# Fitting a minibinder to a PTS sugar transporter subunit

A histidine on a strand, with both greasy and positively charged side chains nearby, marks the binding site on this target, subunit IIA of a bacterial PTS sugar transporter. All structures and outcomes described here came from computation, not experiment.

Target sequence: MRLADYITSDHIKIGLEGRNKDEVIEELVELCSEVCDVSDPDAVLQAVLNRERDGSTGLEKGVAIPHAKSDAVGTLSIVVGISREGIDFEAQDGKPSHLFFLLVAPTSESGPHVQAIAKIVKLIKIDNFREQMINAQTPEDVVKVINSAENGEEE

Starting minibinder, 64 residues: EEAIEAADELIDRFFSHKRFFNDDEELEEFLDAFLAYYENGDEEAFFKEFDRFRRFLERRLRRR

Predicted starting complex, target first:
Amino acid sequence: MRLADYITSDHIKIGLEGRNKDEVIEELVELCSEVCDVSDPDAVLQAVLNRERDGSTGLEKGVAIPHAKSDAVGTLSIVVGISREGIDFEAQDGKPSHLFFLLVAPTSESGPHVQAIAKIVKLIKIDNFREQMINAQTPEDVVKVINSAENGEEE
Amino acid sequence: EEAIEAADELIDRFFSHKRFFNDDEELEEFLDAFLAYYENGDEEAFFKEFDRFRRFLERRLRRR
């Protein structure tokens, strides 16, 4: 699996407008509904909100990975959001979250779902990856950062 | 399969109690073992790391 096969420039929103956790998740699910195979956007939204209420997915150093299983998507679906101001996602380091990966997969795709989470966590550990993503000026630049990081992991 | 779904559940358990941990290092180690299992079939290392990560979560939650 390559994350770059799931994340094209249309899957990316730079300048998230949401002012809190719920609004950011709503915004990301709306994007997912526009660019992915989503049969029931409200079902996806509730699945992600419920998963997030069970425990924050805010990681250290400004990254969050809101995620859920929902049969309202046809396959593993990923979108990326960037907030320049940052949003409180209850990260354990107390810092706001700026880089968001929303992941939703059908219950039949647990393997690809976990695989994608693992690859994202691996990428965010690469030196300067988070900074390059957060400072990207265009969705096309975000895609280039992801591709370069994955190619570096393969080498 | 059951191992993959068990891994998925354990990851969500980490996030459900993440506020009790200082960093994400234990999650990262488990996920590396999962990738080796899922992509390359390295079962022994994965099940060892699965048990280690599960016990890590249990010990940390009891102390909090």
């Amino acid at each position: 699996m390559r994350l770059a096969d799931y994340i094209t420039s249309d899957h990316i929103k730079i300048g998230l407008e949401g002012r809190n956790k719920d609004e950011v998740i709503e915004e990301l699910v709306e994007l997912c509904s526009e660019v992915c195979d989503v049969s029931d956007p409200d079902a996806v939204l509730q699945a992600v909100l419920n998963r997030e209420r069970d425990g924050s997915t805010g990681l250290e150093k400004g990254v969050a990975i809101p995620h859920a299983k929902s049969d309202a998507v046809g396959t593993l679906s990923i979108v990326v959001g960037i907030s320049r101001e940052g949003i409180d996602f209850e990260a354990q380091d107390g810092k706001p979250s700026h880089l968001f990966f929303l992941l939703v997969a059908p219950t039949s795709e647990s393997g690809p779902h976990v695989q994608a989470i693992a690859k994202i966590v691996k990428l965010i550990k690469i030196d300067n990856f988070r900074e390059q993503m957060i400072n990207a000026q265009t969705p096309e630049d975000v895609v280039k950062v992801i591709n370069s990081a994955e190619n570096g992991e393969e080498e | 399969e059951e191992a993959i779904e068990a891994a998925d559940e354990l990851i969500d358990r980490f996030f459900s109690h993440k506020r009790f941990f200082n960093d994400d290092e234990e999650l990262e180690e488990f996920l590396d073992a999962f990738l080796a299992y899922y992509e390359n079939g390295d079962e022994e290392a994965f099940f060892k790391e699965f048990d280690r990560f599960r016990r890590f979560l249990e010990r940390r939650l009891r102390r909090r």

The starting binder met the target with two helices and the loop between them. Its first helix lay against the target's His67, its loop reached the target's Gln92, and its second helix followed a target helix bearing Val114, Ala118 and Val121. Each step mutated the incumbent, the best design so far, and was compared with it.

## Step 1: Ser16 and Phe34

With serine 16 changed to proline and phenylalanine 34 to valine, the binder was predicted to grip far less tightly. Ser16 in the first helix had hydrogen-bonded to the backbone of target Asp54, and Phe34 in the second had rested on target Val114 and Gln115. The variant could not be placed reliably. Proline may have disturbed its helix, or valine covered too little surface.

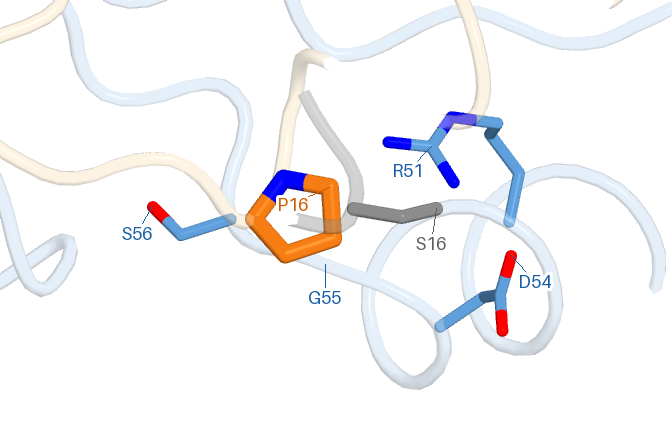
Serine 16 to proline, overlaid on the earlier pose, with the old side chain gray, the new one orange and target Arg51, Asp54, Gly55 and Ser56 blue. Each close-up shows one of several predicted models, with close polar atoms joined by dashes; the text goes by what most predictions agree on, which may be fewer bonds.

## Step 2: Asp24 and Leu35

Aspartate 24 to methionine plus leucine 35 to tyrosine gave weaker predicted binding than the incumbent. The pose shifted, and loop position 24 traded hydrogen bonds with target Glu60 and Gln92 for packing against Val121, Ile124 and Lys125. Leu35 had covered target Gln115, Ala118 and Lys119, whereas the bulkier tyrosine only grazed Gln115.

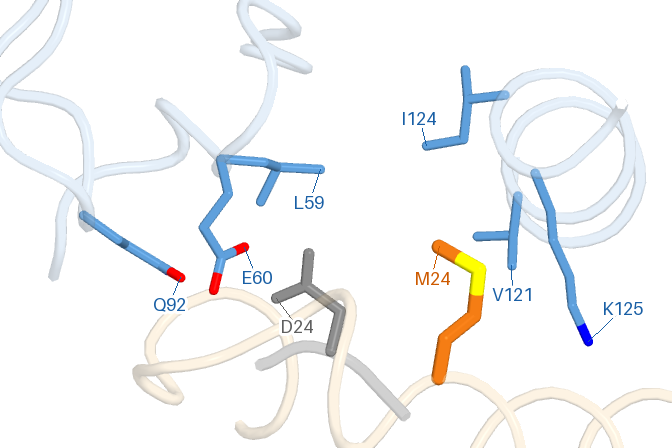
Aspartate 24 to methionine, with target Glu60, Gln92, Val121, Ile124 and Lys125.

## Step 3: Tyr38

Relative to the incumbent, tyrosine 38 to methionine made a poorer predicted binder. Both side chains reached from the second helix to target Gly111 and Gln115. The cost may have been indirect, since the first helix lost contacts with target Val114, His67 and Asp54.

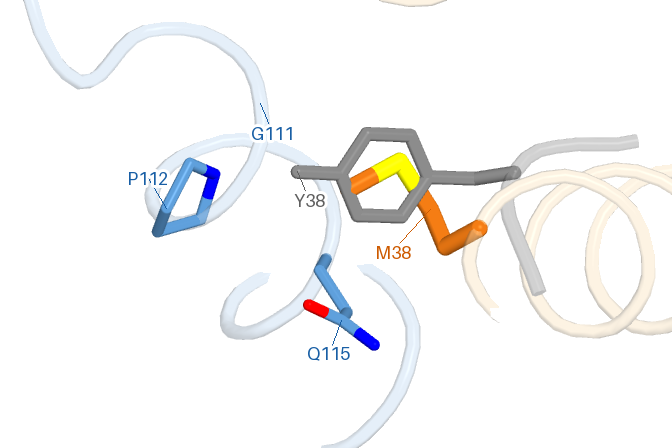
Tyrosine 38 to methionine, beside target Gly111, Pro112 and Gln115.

## Step 4: Lys18 and Asn22

Mutating lysine 18 to isoleucine and asparagine 22 to proline, both in the loop, loosened the modelled grip. Lys18 had lain along target Ser56 and Thr57 and hydrogen-bonded to Gly58 and Gln92. Isoleucine, lacking that polar tip, merely brushed Gln92, while Pro22 settled against target Lys61. Either mutation could have been responsible.

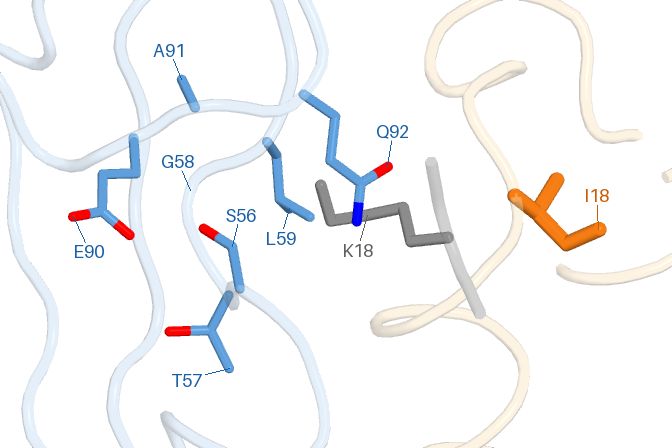
Lysine 18 to isoleucine, near target Ser56, Thr57, Gly58 and Gln92.

## Step 5: Ile4 and Asp12

Isoleucine 4 to histidine with aspartate 12 to asparagine came out weaker in the prediction. On the first helix, Ile4 had touched target Ser110, and Asp12 had made a salt bridge to target Arg51 and a hydrogen bond to His67. No dependable pose emerged, but removing the charge opposite Arg51 was a plausible cost.

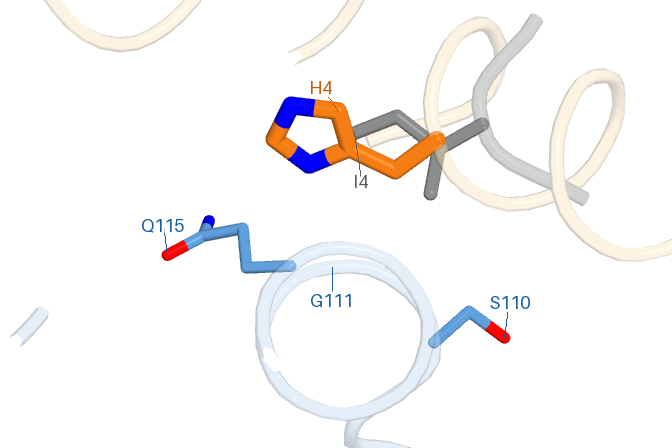
Isoleucine 4 to histidine, with target Ser110, Gly111 and Gln115.

## Step 6: Ser16 and Lys18

Serine 16 to aspartate and lysine 18 to valine yielded a poorer computed binder. Position 16 lost its hydrogen bond to target Asp54 and only skimmed Gly55. The short, nonpolar valine kept none of the lysine's contacts, and a new salt bridge from binder Asp32 to target Lys122 apparently did not compensate.

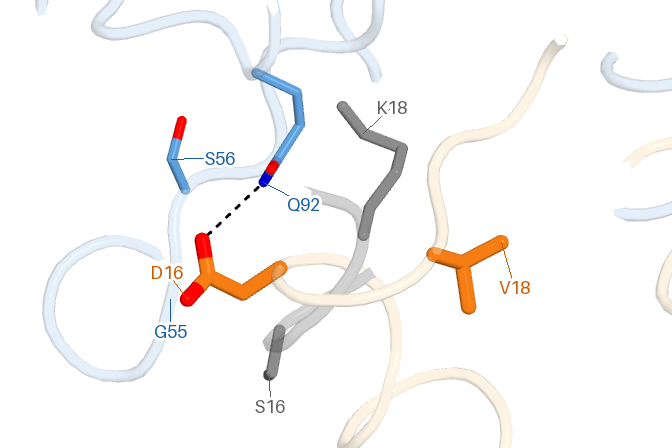
Serine 16 to aspartate and lysine 18 to valine, with the old binder overlaid on the new pose near target Gly55, Ser56 and Gln92.

## Step 7: Ile4

With isoleucine 4 changed to methionine, the binder was expected to grip about as tightly as before. The flexible side chain kept target Ser110 and added Gly111, while binder Asp8 gained a hydrogen bond to target His113. These extra contacts brought no clear advantage, so the starting design stayed.

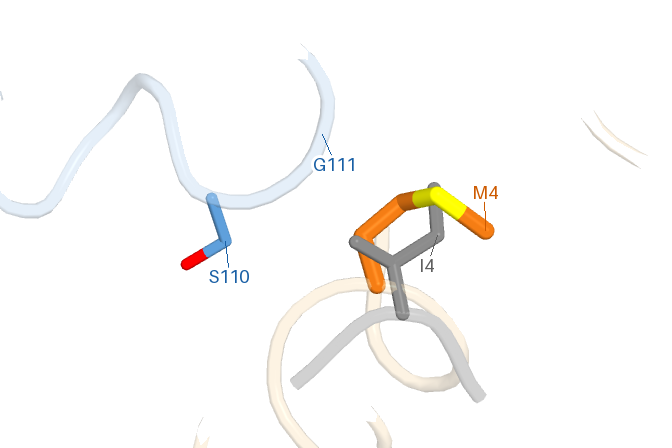
Isoleucine 4 to methionine, beside target Ser110 and Gly111.

## Step 8: Asp23 and Leu31

Against the incumbent, aspartate 23 to glutamate plus leucine 31 to phenylalanine was predicted to bind more weakly. Position 23 no longer sat near the like charge of target Glu60, and Phe31 covered target Ala118 and Val121 as leucine had. The binder's loop, however, lost hydrogen bonds to target Gly58 and Gln92, which may have outweighed new packing elsewhere.

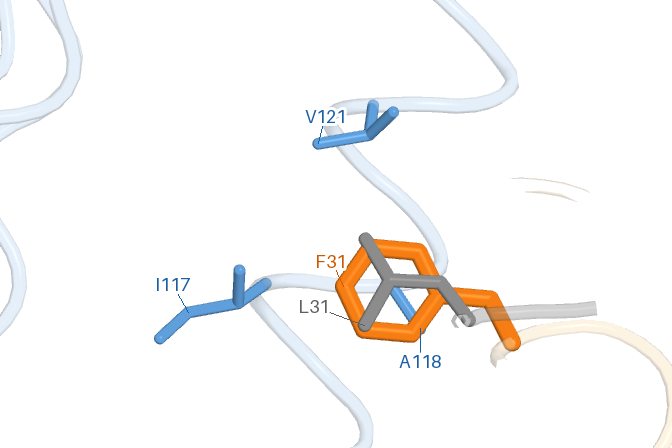
Leucine 31 to phenylalanine, with target Ile117, Ala118 and Val121.

## Step 9: Lys18 and Asp23

Lysine 18 to isoleucine and aspartate 23 to asparagine made a far better predicted binder, which became the incumbent. The pose shifted, and binder Ile18 and Ser16 both hydrogen-bonded to target Gln92 through their backbones. Asp23 had sat near the negative target Glu60, whereas neutral Asn23 lightly touched target Lys125.

Relief of that repulsion may have helped the loop resettle, though moving away from Glu60 had not sufficed in step 8. Ile18 had also appeared in the weaker variant of step 4, so the credit went to the pair.

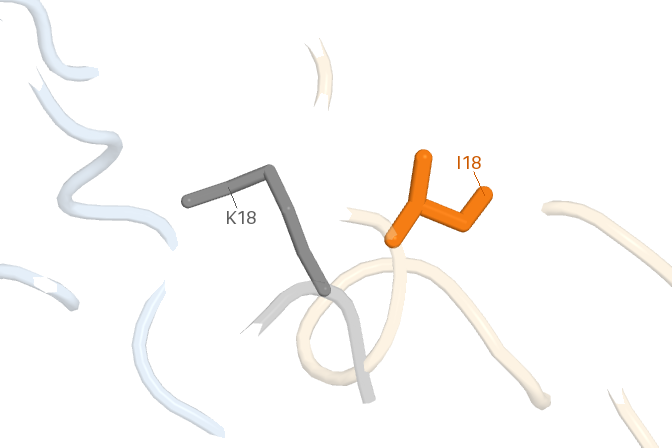
Lysine 18 to isoleucine, with the old binder overlaid on the new pose and no target residue near enough to draw.

## Step 10: Phe14

Changing phenylalanine 14 to tyrosine tightened the predicted grip, and the mutation was kept. It added a single hydroxyl group to the first helix. Neither residue touched the target consistently, so the contacts did not explain the gain.

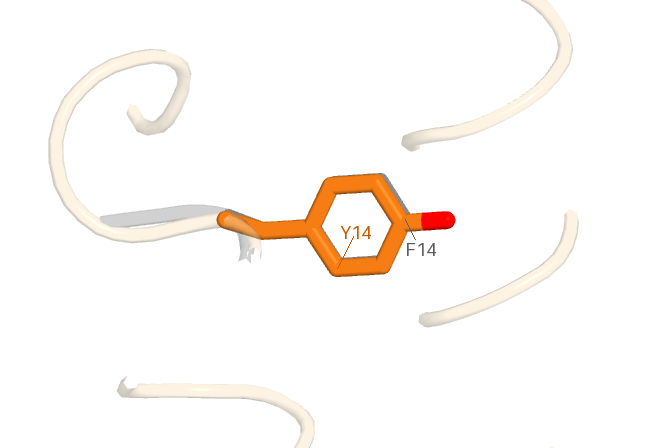
Phenylalanine 14 to tyrosine, with no target residue within drawing range.

## Step 11: Phe15 and Phe21

Phenylalanine 15 to threonine with phenylalanine 21 to leucine gave far weaker computed binding. Phe15 had nestled among target Thr57, Leu59, Ile65 and His67, while Phe21 in the loop had met target Glu60, Lys61, Ile124, Lys125 and Arg130. The variant had no trustworthy pose, probably because smaller side chains could not fill one or both sites.

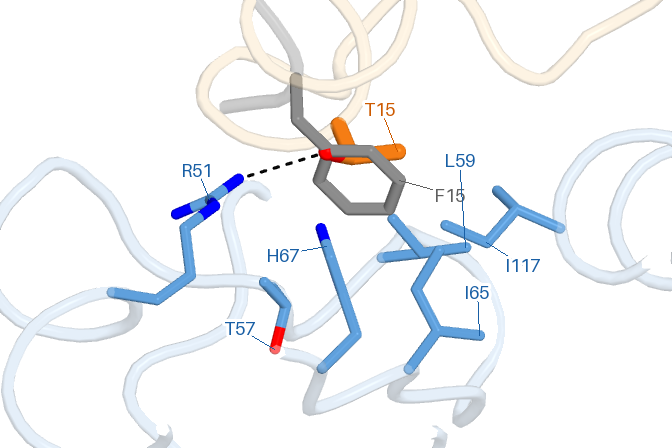
Phenylalanine 15 to threonine, among target Thr57, Leu59, Ile65 and His67.

## Step 12: Ile4 and Tyr38

Isoleucine 4 to aspartate and tyrosine 38 to lysine produced a better modelled binder, and both were carried forward. Asp4 still lay against target Ser110 and Gly111, near the start of a helix, where negative charge is often welcome. Lys38 kept target Gln115 but let go of Gly111.

Binder Ala7 and Ile11 also closed onto target Val114, and binder Asp8 gained a hydrogen bond to target Ser110. Together the mutations may have seated the first helix more snugly.

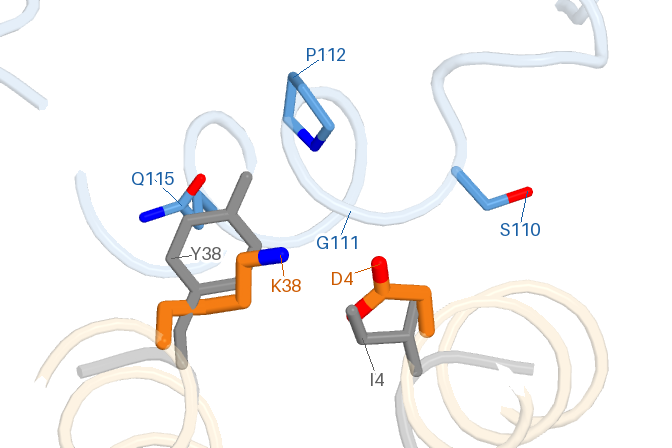
Isoleucine 4 to aspartate and tyrosine 38 to lysine, with target Ser110, Gly111, Pro112 and Gln115.

## Step 13: Phe15 and Ser16

With phenylalanine 15 changed to isoleucine and serine 16 to histidine, the predicted grip was far looser. His16 preserved the serine's contacts, but Ile15 reached only target Ile65 and His67, losing Thr57 and Leu59. Alongside step 11, this suggested that the site needed the breadth of a ring as well as a hydrophobic surface.

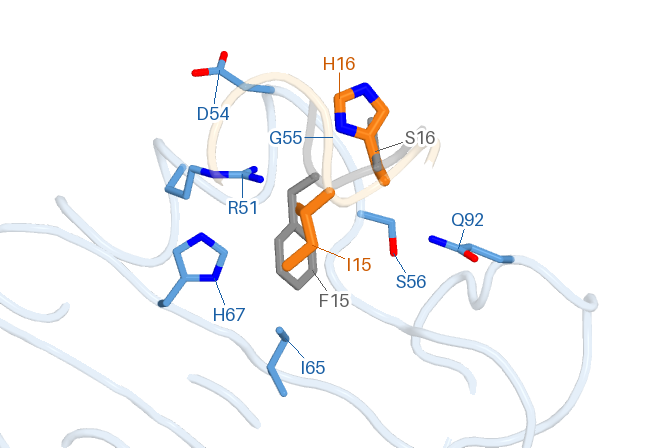
Phenylalanine 15 to isoleucine and serine 16 to histidine, near target Gly55, Ile65, His67 and Gln92.

## Step 14: Asn22

Asparagine 22 to proline was weaker than the incumbent in predicted binding. Asn22 had no lasting target contact, and proline only grazed target Glu60 and Gln92. Despite gains elsewhere, binder Ser16 lost target Gly55 and Gln92, and binder Asp12 lost its backbone hydrogen bond to target Arg51. Proline's rigid backbone may have reshaped the loop.

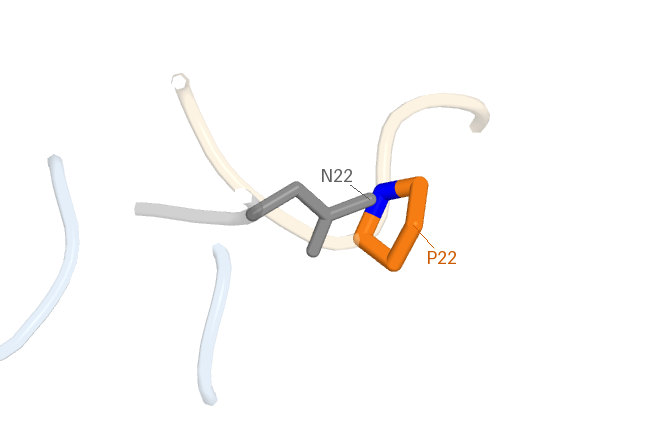
Asparagine 22 to proline, with the old binder overlaid on the new pose and no target residue close enough to show.

## Step 15: Asp8 and Asp24

Aspartate 8 to alanine and aspartate 24 to lysine made a poorer predicted binder. Asp8 had formed a salt bridge with target Lys69 and a hydrogen bond with Ser110, neither of which alanine's methyl group could supply. Binder Glu5 took up both partners, apparently without covering the loss. Position 24 had no stable target contact before or after.

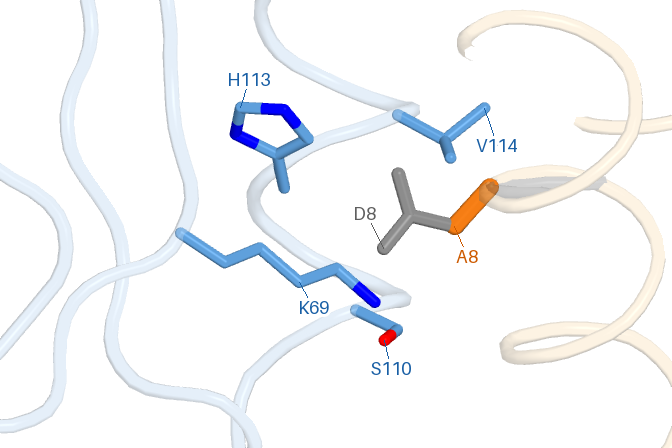
Aspartate 8 to alanine, with target Lys69, Ser110, His113 and Val114.

## Step 16: Asp24 and Glu28

Mutating aspartate 24 to lysine and glutamate 28 to serine loosened the computed grip. Lys24 again found no steady partner. On the second helix, the salt bridge from Glu28 to target Lys125 became a hydrogen bond, and binder Asn23 lost its own bond to that lysine, perhaps leaving its charge less well satisfied.

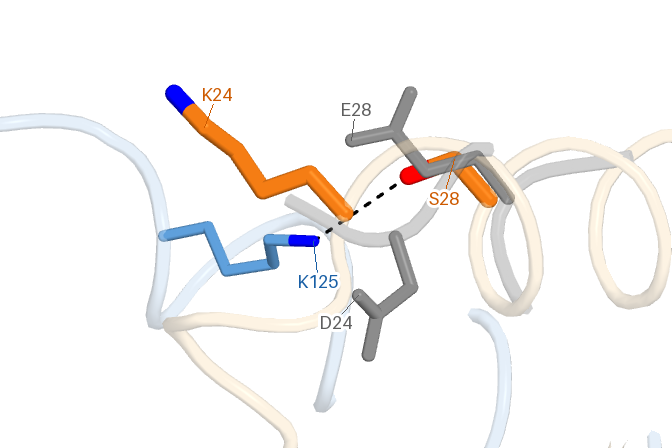
Glutamate 28 to serine and aspartate 24 to lysine, with target Lys125.

## Step 17: Asn22 and Asp24

Asparagine 22 to proline plus aspartate 24 to lysine was predicted to be weaker than the incumbent. This time Lys24 formed a salt bridge with target Glu60 and lay against Leu59, Val121 and Ile124. Yet binder Ser16 and Asn23 lost their hydrogen bonds to the target, and the proline had already been costly alone.

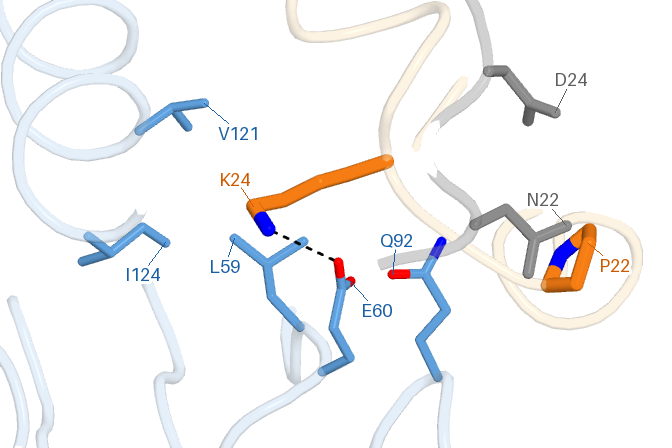
Aspartate 24 to lysine and asparagine 22 to proline, with the old binder overlaid on the new pose near target Leu59, Glu60, Val121 and Ile124.

## Step 18: Asp24 and Glu26

Aspartate 24 to lysine and glutamate 26 to proline made a far poorer modelled binder. Lys24 paired with target Glu60, but binder Ser16 lost target Gly55 and Gln92. Position 26 had no steady target contact in either form, so any harm from proline probably came through the shape of the second helix.

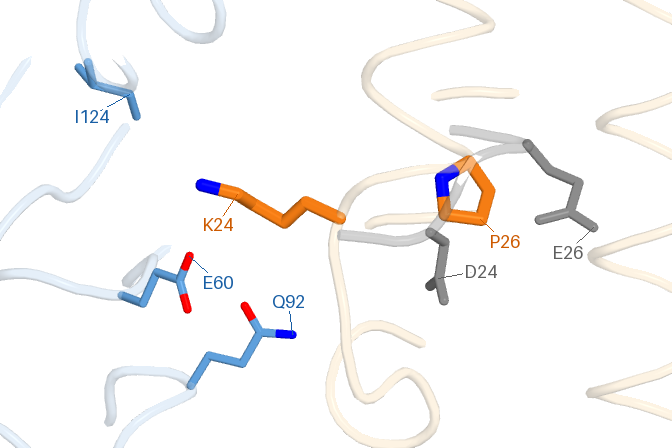
Aspartate 24 to lysine and glutamate 26 to proline, with the old binder overlaid on the new pose near target Glu60, Gln92 and Ile124.

## Step 19: Asp24 and Asp32

With aspartate 24 changed to lysine and aspartate 32 to glutamate, the binder was expected to grip far less tightly. Glu32 on the second helix kept the salt bridge to target Lys122, and Lys24 brushed target Lys125. Binder Asn23, Phe34 and Leu35 lost their respective contacts with target Lys125, Gly111 and Lys119, though this hardly explained so large a drop.

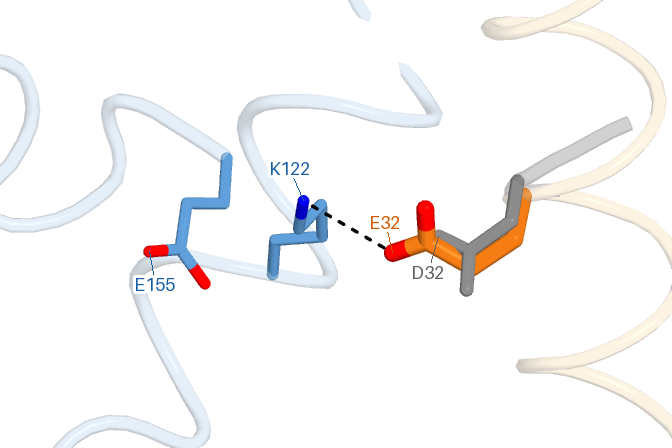
Aspartate 32 to glutamate, with target Lys122 and Glu155.

## The final design

The best design overall was the incumbent from step 12, predicted to bind far better than the start. It carried isoleucine 4 to aspartate, phenylalanine 14 to tyrosine, lysine 18 to isoleucine, aspartate 23 to asparagine and tyrosine 38 to lysine.

Final sequence: EEADEAADELIDRYFSHIRFFNNDEELEEFLDAFLAYKENGDEEAFFKEFDRFRRFLERRLRRR

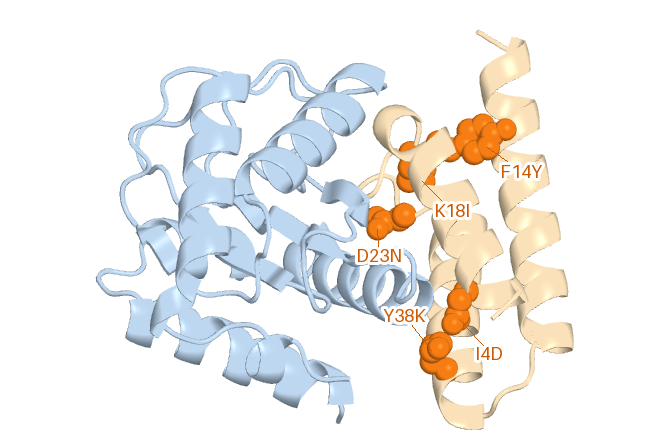
The final complex, with the target pale blue, the binder pale orange and side chains that differ from the start as orange spheres.

## What this target wants

The predictions favored broad aromatic anchors on the binder: Phe15 against target Thr57, Leu59, Ile65 and His67, and Phe21 between target Glu60 and Ile124. The binder's hydrophobic Ile11, Leu31, Phe34 and Leu35 covered the target helix around Val114, Ala118 and Val121. Around this core, binder Asp8, Asp12, Glu28 and Asp32 supplied acidic partners for target Lys69, Arg51, Lys125 and Lys122, respectively. This picture came from contacts and paired mutations, so each residue's share remained uncertain.

In the binder's loop, the predictions preferred Ile18 together with neutral Asn23, with backbone hydrogen bonds from positions 16 and 18 to target Gln92. They also favored Asp4 with Lys38, and Tyr14 for reasons the contacts did not reveal.

They went against variants that shrank the binder's interface phenylalanines, removed its salt-bridging acids or put proline at positions 16, 22 or 26, although only Pro22 was tested alone. Lysine 24 was never tried alone either, but every variant carrying it was predicted to bind worse, even when it formed a new salt bridge.